Target, a YdhG-like domain-containing protein from Lactobacillales: MTVITDYLATVPEAHRSYATEMYELLKKLLPKATERISYDMPSFWRGHTLVYFAAAKNHLGFYPTPQPIIAFEDDLKAYKTSKGAIQLPYDQPLPAELITKIVEFQKQRYQV

Starting antibody Fv, with its heavy-chain and light-chain variable domains: VH: EVTLKESGPALVKPTQTLTLTCTFSGFSISIELVSAGWIRQPPGKALEWLANIYLNDEKYYNPSLKNRLTISKDTSKNQVVLTMTNMDPVDTATYYCARAPNPDDVVWGQGTMVTVSS VL: DIQMTQSPSSLSASVGDRVTITCLASEDLGIFLAWYQQKPGKAPKLLIYAIDLLASGVPSRFSGSGSGTDYTLTISSLQPEDFATYYCQQGYSDARTFGGGTKVEIK

Modelled complex:
């Protein structure tokens, strides 16, 4: 039981499996990171906060900070994005390969 | 539908302890609360954050007020409770509770005015 | 403790004007900058979260921008219902901090 698994229990049932899939992927990619709630969002921290995610009404928000969004601009054309966020629609599969690339980019940037 | 309602005394004398409750409807704080907090606003002045409580019972306080504030959950009444000791007339304000299940969904109570005067 | 310096403290503008409100933080906030609107006698309403994401139901004339320590709320074409006080808020640290507020008055 972690603070993020407690968070997942608060996610509406319709979206809980999607949010859980993201959590399991991030946990696998970041096994040495500390799980936290930061800015009311689940986050993975190791010297810096590497990524955040949160279930919104119509999408799962993935918040990898601005630099990965710039670096993966072409790969992100299919998604609604902002300076620090990627909106992942619940009616589409979780893009595990893209998320993996983004997380590995953050790990290199922060040397973790 | 989640709603929040603040309640407590409208008038408090200097040096007394203020206790405010935030009652949640449509939502169980024992299972579903990610975070909740208290914010105040003196008449005509800016918003000032007071305290937050998280689902794992971690608590954070405004550093300038930390020795006067206590935040807690009363799960039997589905309430978040704020206690503020040694009230002073400068603490006269509208007190709000708020809940943020995630960053794009913040629900505020209507606020309750607390006047501190002798 | 992160200090938030909001400017201007007040402004007057006409319907249709472009309005810009600035918030300076004492340290880098990452993405943890929000904007709230508060009308007289009402609780604050979330407008913008994570620097530049619109909250549900917020008109597209509102936009957020910034990075590091400098953040901006823009209203591209001011409407009569935008008469309000606006607050930035940081959520980066354990202690939340609001800016001092900007009162927008419609001429």
């Amino acid at each position: 039981m972690t603070v993020i698994t407690d968070y997942l229990a608060t996610v509406p049932e319709a979206h809980r499996s999607y949010a859980t899939e993201m959590y399991e992927l991030l946990k696998k990619l970041l096994p040495k990171a500390t799980e936290r709630i930061s800015y009311d969002m689940p986050s993975f921290w190791r010297g810096h906060t590497l990524v955040y995610f949160a279930a919104a009404k119509n999408h799962l928000g993935f918040y990898p900070t601005p630099q990965p969004i710039i670096a993966f601009e072409d790969d992100l054309k299919a998604y609604k994005t902002s300076k620090g966020a990627i909106q992942l629609p619940y009616d589409q599969p979780l893009p595990a390969e893209l998320i993996t690339k983004i997380v590995e980019f953050q790990k290199q940037r922060y040397q973790v | 539908e989640v709603t929040l309602k603040e309640s407590g005394p409208a008038l408090v004398k200097p040096t007394q302890t203020l206790t405010l409750t935030c009652t949640f409807s449509g939502f169980s704080i024992s299972i579903e609360l990610v975070s909740a907090g208290w914010i105040r606003q003196p008449p005509g002045k800016a918003l000032e954050w007071l305290a937050n409580i998280y689902l794992n019972d971690e608590k954070y306080y405004n550093p300038s007020l930390k020795n006067r504030l206590t935040i807690s959950k009363d799960t039997s009444k589905n309430q978040v409770v704020l206690t503020m000791t040694n009230m002073d007339p400068v603490d006269t304000a509208t007190y709000y509770c708020a809940r943020a299940p995630n960053p794009d969904d913040v629900v505020w109570g209507q606020g309750t005015m607390v006047t501190v005067s002798s | 403790d992160i200090q938030m310096t909001q400017s201007p403290s007040s402004l007057s503008a006409s319907v249709g004007d472009r309005v810009t409100i600035t918030c300076l933080a004492s340290e880098d906030l990452g993405i943890f900058l929000a904007w709230y609107q508060q009308k007289p006698g009402k609780a604050p309403k979330l407008l913008i979260y994570a620097i530049d994401l619109l909250a549900s139901g917020v008109p597209s004339r509102f936009s957020g921008s910034g990075s590091g320590t400098d953040y901006t709320l823009t209203i591209s074409s001011l409407q009569p219902e935008d008469f309000a006080t606006y607050y930035c808020q940081q959520g980066y640290s354990d202690a939340r901090t609001f800016g001092g507020g900007t009162k927008v008055e419609i001429k």

Residues are numbered sequentially along each chain, not by an antibody scheme. All structures and outcomes here are computed predictions, and none has been checked by experiment.

The heavy chain rests on a target helix carrying V3, D6, Y7 and T10, and on the target strand residue I37. The light chain covers a largely aromatic patch formed by target Y39, M41, Y52 and Y63, along with the target loop from S82 to G84. Both chains meet at target D40, which makes a hydrogen bond with heavy-chain S35 and a salt bridge with light-chain R96. Each variant is made from, and compared with, the parent sequence, meaning the best design so far.

## Variant 1: light-chain I31E

Light-chain I31, in CDR-L1, lies against target Y63 and G84. Changing it to glutamate is predicted to be severely damaging, and the edit is dropped. The variant has no reliably modelled binding arrangement, but a plausible reason is the cost of stripping water from a negative charge beside an aromatic surface.

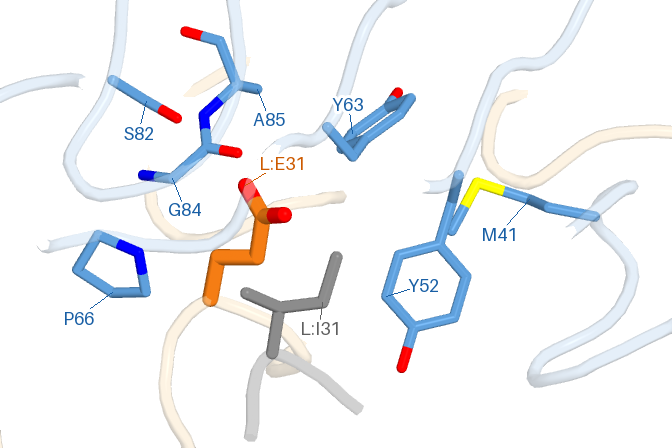
Light-chain I31E, with the old side chain gray, the new one orange and target residues, including Y52, Y63 and G84, blue. In every panel, a dashed line is a polar contact in that particular model; the description keeps to bonds found in a majority of the models.

## Variant 2: light-chain L53N

In CDR-L2, light-chain L53 rests on target S82, and L53N puts a polar amide of similar size in its place. The variant comes out far behind in the prediction, so leucine stays. Its placement on the target is too uncertain to reveal new contacts, though the loss of nonpolar packing may contribute.

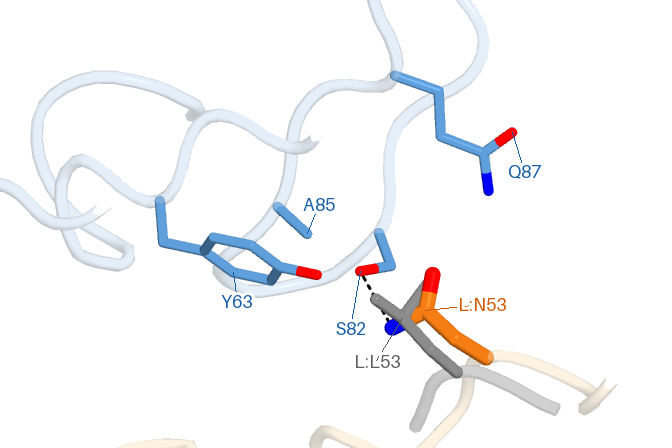
Light-chain L53N with target Y63, S82, A85 and Q87.

## Variant 3: heavy-chain E32D

Heavy-chain E32, in CDR-H1, only grazes target T10. E32D, which keeps the charge on a shorter side chain, is computed to be unfavorable and is not kept. No dependable model of the complex emerges, and so faint an original contact does not explain the result.

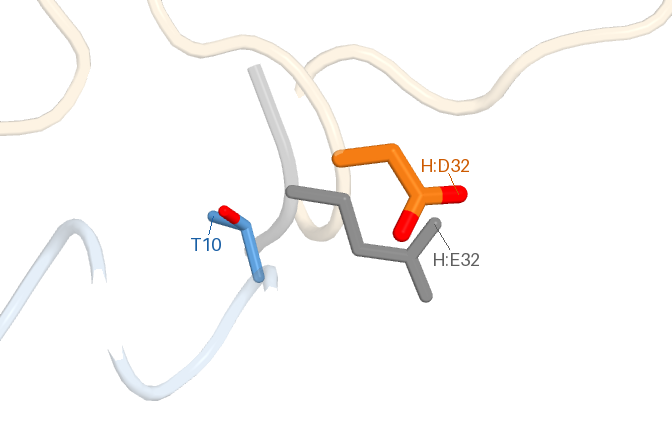
Heavy-chain E32D beside target T10.

## Variant 4: light-chain G30I

G30I adds a branched side chain in CDR-L1, where light-chain G30 has no consistent contact with the target. The edit is predicted to be strongly advantageous and enters the parent sequence. The isoleucine lies against target T65, and elsewhere heavy-chain L55 gains contact with target I37. The likely benefit is that a side chain reaches surface that glycine leaves uncovered, and replacing a flexible glycine may also steady the loop.

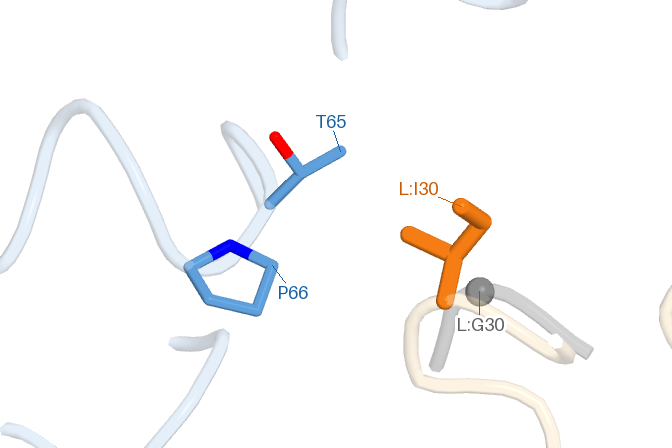
Light-chain G30I with target T65 and P66.

## Variant 5: heavy-chain D104V

Heavy-chain D104, in CDR-H3, brushes target A56. Valine here is computed to be highly unfavorable, and aspartate is retained. The valine finds no lasting contact, while heavy-chain V34 loses target T10 and heavy-chain P103 loses target Y39. These indirect losses suggest that the aspartate helps to shape CDR-H3 and position its neighbors.

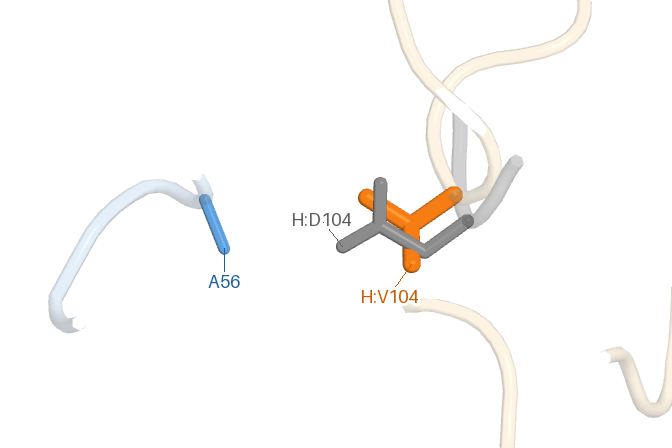
Heavy-chain D104V near target A56.

## Variant 6: light-chain F32A

The ring of light-chain F32, in CDR-L1, sits against target Y39 and Y52, and F32A trims the side chain to a methyl group. This variant comes out ahead in the prediction and becomes the parent sequence. Alanine still touches target Y39, while light-chain I31 takes over the contact with target Y52 and heavy-chain L55 picks up target Y7. The ring may have crowded the aromatic patch, with a smaller residue letting the loop settle more comfortably.

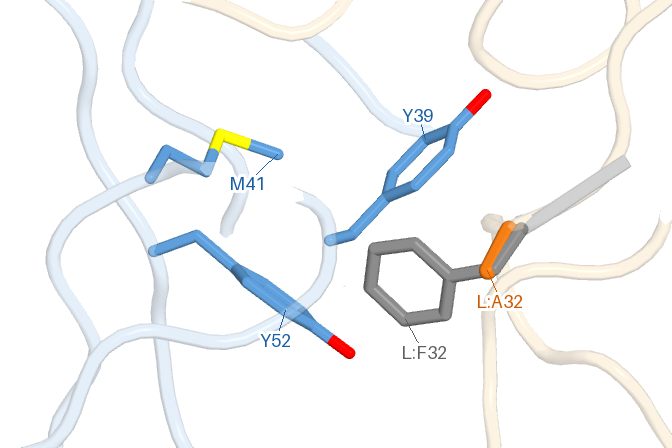
Light-chain F32A with target Y39, M41 and Y52.

## Variant 7: heavy-chain I31K

Heavy-chain I31, in CDR-H1, makes only glancing contact with target T10. A change to lysine is predicted to be tolerated but brings no clear gain, so the parent sequence stands. Lysine touches target T10 just as lightly, which suggests a rim position with little preference between a nonpolar and a charged side chain.

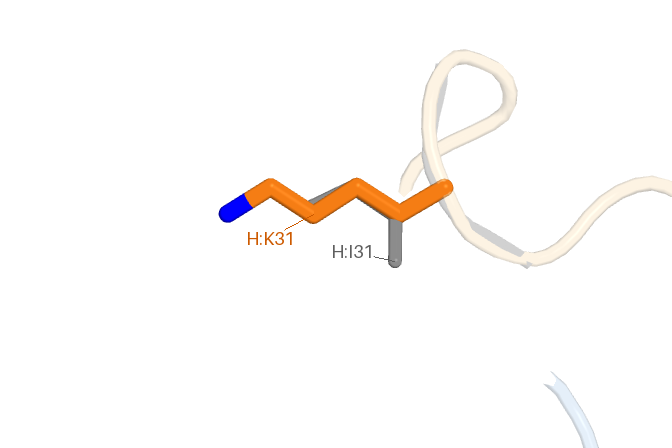
Heavy-chain I31K, with no target residue close enough to be drawn.

## Variant 8: light-chain L53N

L53N is now made in a parent sequence carrying light-chain G30I/F32A, where light-chain L53 still lies on target S82. It is computed to be unfavorable and is set aside. The asparagine forms a hydrogen bond with target S82, and light-chain A50 gains contact with target Y63, but light-chain I51 loses target K83. A new hydrogen bond often just replaces one to water, so it probably fails to repay the packing that leucine provides in both backgrounds.

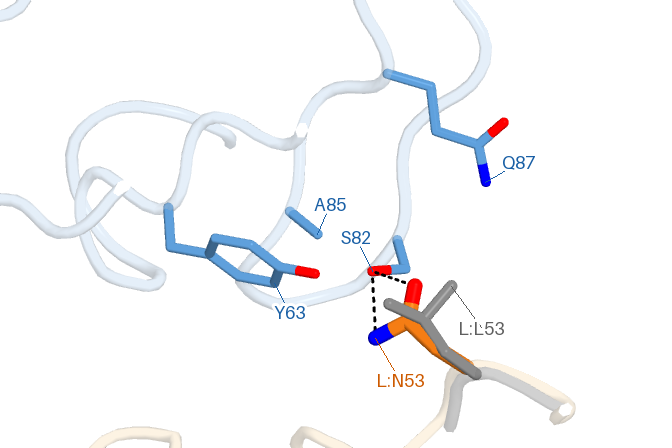
Light-chain L53N among target Y63, S82, A85 and Q87.

## Variant 9: light-chain A50F

Light-chain A50, in CDR-L2, uses its backbone to hydrogen-bond with target Y39. With phenylalanine there, the variant comes out behind in the prediction, and alanine remains. The new ring contacts target Y39, M41 and Y63, but the backbone bond is no longer seen, and target Y39 exchanges its contact with heavy-chain P103 for one with light-chain R96. The added bulk seems to disturb an arrangement worth more than the extra packing.

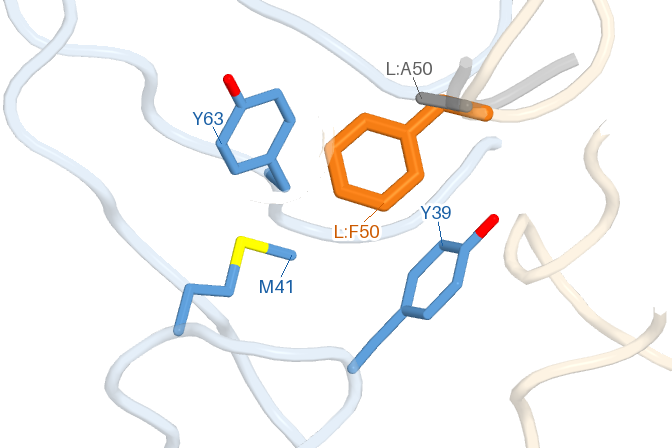
Light-chain A50F with target Y39, M41 and Y63.

## Variant 10: heavy-chain E32N

E32N shortens and neutralizes heavy-chain E32, the CDR-H1 residue that skims target T10. The prediction is essentially unchanged, and the edit is not adopted. Asparagine keeps the same marginal contact. Since it is about the size of aspartate, the earlier penalty for E32D may come from holding a charge nearer the backbone rather than from length alone.

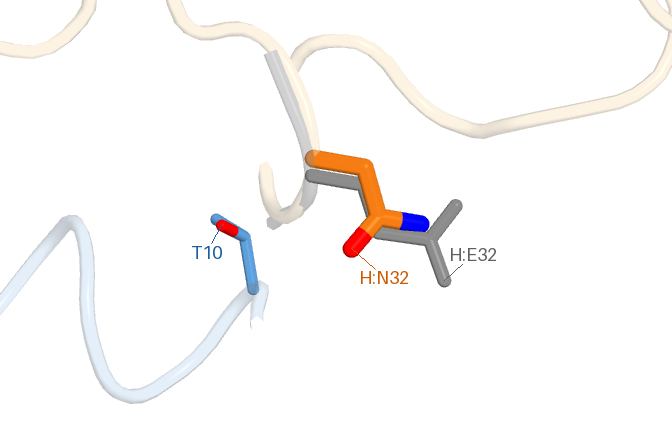
Heavy-chain E32N beside target T10.

## Variant 11: light-chain I30E

Light-chain I30 rests against target T65, and I30E places a charge at this CDR-L1 position. The variant comes out level in the prediction, so isoleucine is carried on. Glutamate preserves the packing against target T65 and adds a hydrogen bond to target Y110, while heavy-chain V34 loses target T10. What seems to matter is having a side chain that reaches the target, whether or not it is hydrophobic.

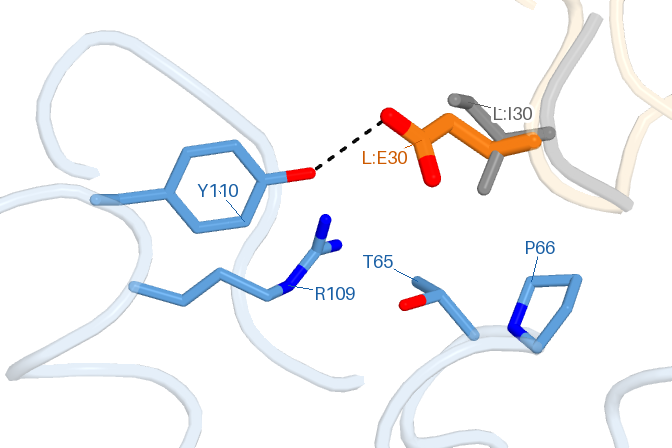
Light-chain I30E with target T65, P66, R109 and Y110.

## Variant 12: heavy-chain S35Y

Heavy-chain S35, in CDR-H1, hydrogen-bonds to target D40. Replacing it with tyrosine is predicted to be damaging, and serine is kept. Tyrosine presses against target D40 without making that bond. Both side chains carry a hydroxyl, but the ring probably holds it too far out to meet the carboxylate.

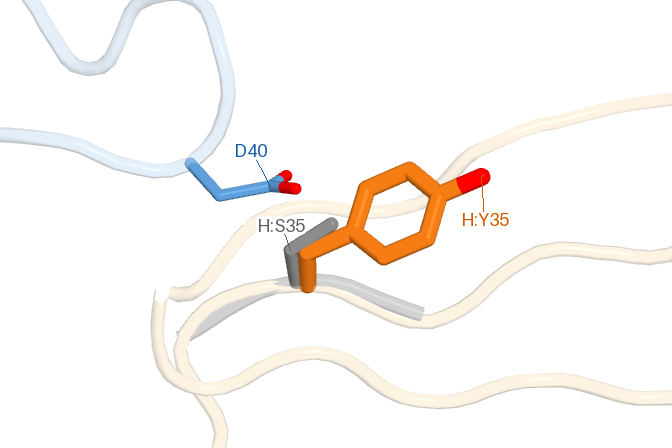
Heavy-chain S35Y next to target D40.

## Variant 13: heavy-chain P101R

In CDR-H3, heavy-chain P101 lightly touches target Y7 and D40. P101R is computed to be favorable and joins the parent sequence. Arginine hydrogen-bonds to both the backbone and the side chain of target T10, and heavy-chain N102 gains a backbone-to-backbone hydrogen bond with target D40. These apparently outweigh the packing lost between heavy-chain V34 and target T10, and between heavy-chain P103 and target D40. Arginine offers reach and hydrogen-bond donors, while removing proline may free the loop to adjust.

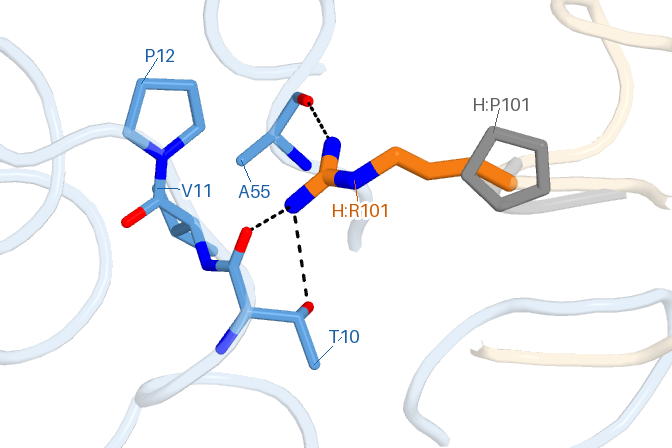
Heavy-chain P101R with target T10, V11, P12 and A55.

## Variant 14: light-chain G91A

G91A adds a methyl group in CDR-L3, where light-chain G91 just reaches target Y39. The edit is predicted to be tolerated, with no clear advantage, and is left out. Alanine sits against target Y39, and heavy-chain V34 gains contact with target D40, but this extra packing appears too modest to matter.

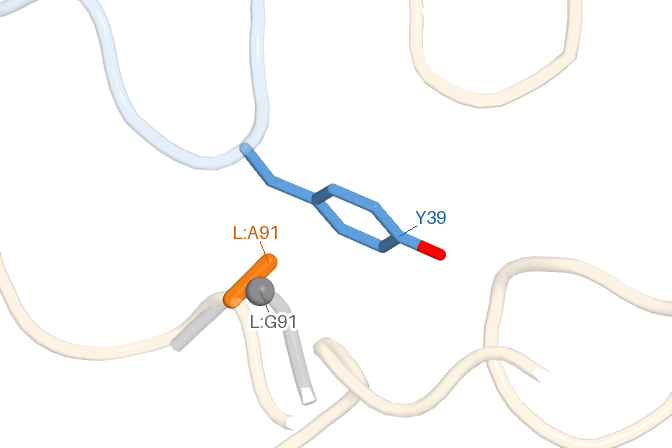
Light-chain G91A beside target Y39.

## Variant 15: light-chain I31H

Light-chain I31, in CDR-L1, now contacts target Y52, Y63, P66 and G84. Histidine in its place is computed to be about neutral, leaving the parent sequence as it is. Its ring keeps target Y52 and Y63 and trades target P66 and G84 for Y39. Taken with I31E, this suggests that the patch accepts different shapes, including a polar but mostly uncharged ring, more readily than a negative charge.

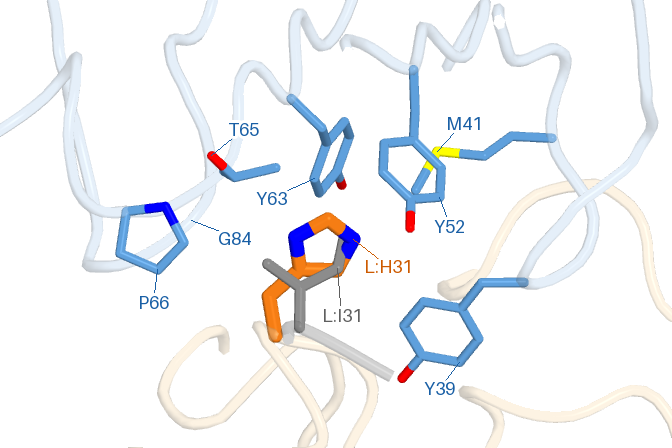
Light-chain I31H with target residues including Y39, Y52, Y63, P66 and G84.

## The resulting design

The best design overall combines light-chain G30I/F32A with heavy-chain P101R, and it comes out far ahead of the start in the prediction, with a confidently modelled interface.

Its sequence: VH: EVTLKESGPALVKPTQTLTLTCTFSGFSISIELVSAGWIRQPPGKALEWLANIYLNDEKYYNPSLKNRLTISKDTSKNQVVLTMTNMDPVDTATYYCARARNPDDVVWGQGTMVTVSS VL: DIQMTQSPSSLSASVGDRVTITCLASEDLIIALAWYQQKPGKAPKLLIYAIDLLASGVPSRFSGSGSGTDYTLTISSLQPEDFATYYCQQGYSDARTFGGGTKVEIK

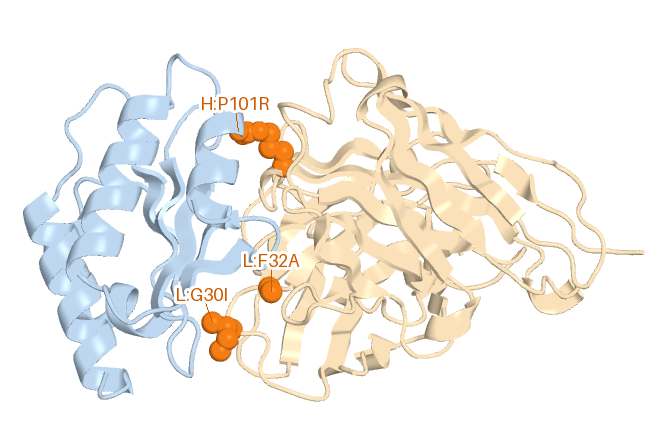
The whole final complex, with the target pale blue, the binder pale orange and the side chains that differ from the start as orange spheres.

## What this target wants from a binder

The predictions favor well-placed polar partners around target D40: a short hydroxyl side chain at heavy-chain 35, the positive charge of light-chain R96 and the backbone of heavy-chain N102. Along the target helix, they favor arginine at heavy-chain 101 to bond with target T10. Heavy-chain V34, Y54, L55 and N56 cover that helix and target I37, heavy-chain P103 meets target Y39 and M41, and light-chain I51, D52 and G66 hold target K83. No variant probes these supporting residues, or light-chain R96 and heavy-chain N102.

At the aromatic patch, the predictions favor isoleucine or histidine at light-chain 31, with small residues at light-chain 32 and 50. Nearby, they prefer a side chain at light-chain 30 that reaches target T65, and leucine at light-chain 53 against target S82. Heavy-chain 31 and light-chain 91 show some latitude.

The choices to avoid, by the same predictions, are glycine at light-chain 30, glutamate at light-chain 31, asparagine at light-chain 53, and bulky rings at light-chain 32 or 50 or heavy-chain 35. Heavy-chain D104V and E32D are also disfavored, a reminder that a residue with little target contact is not necessarily free to change.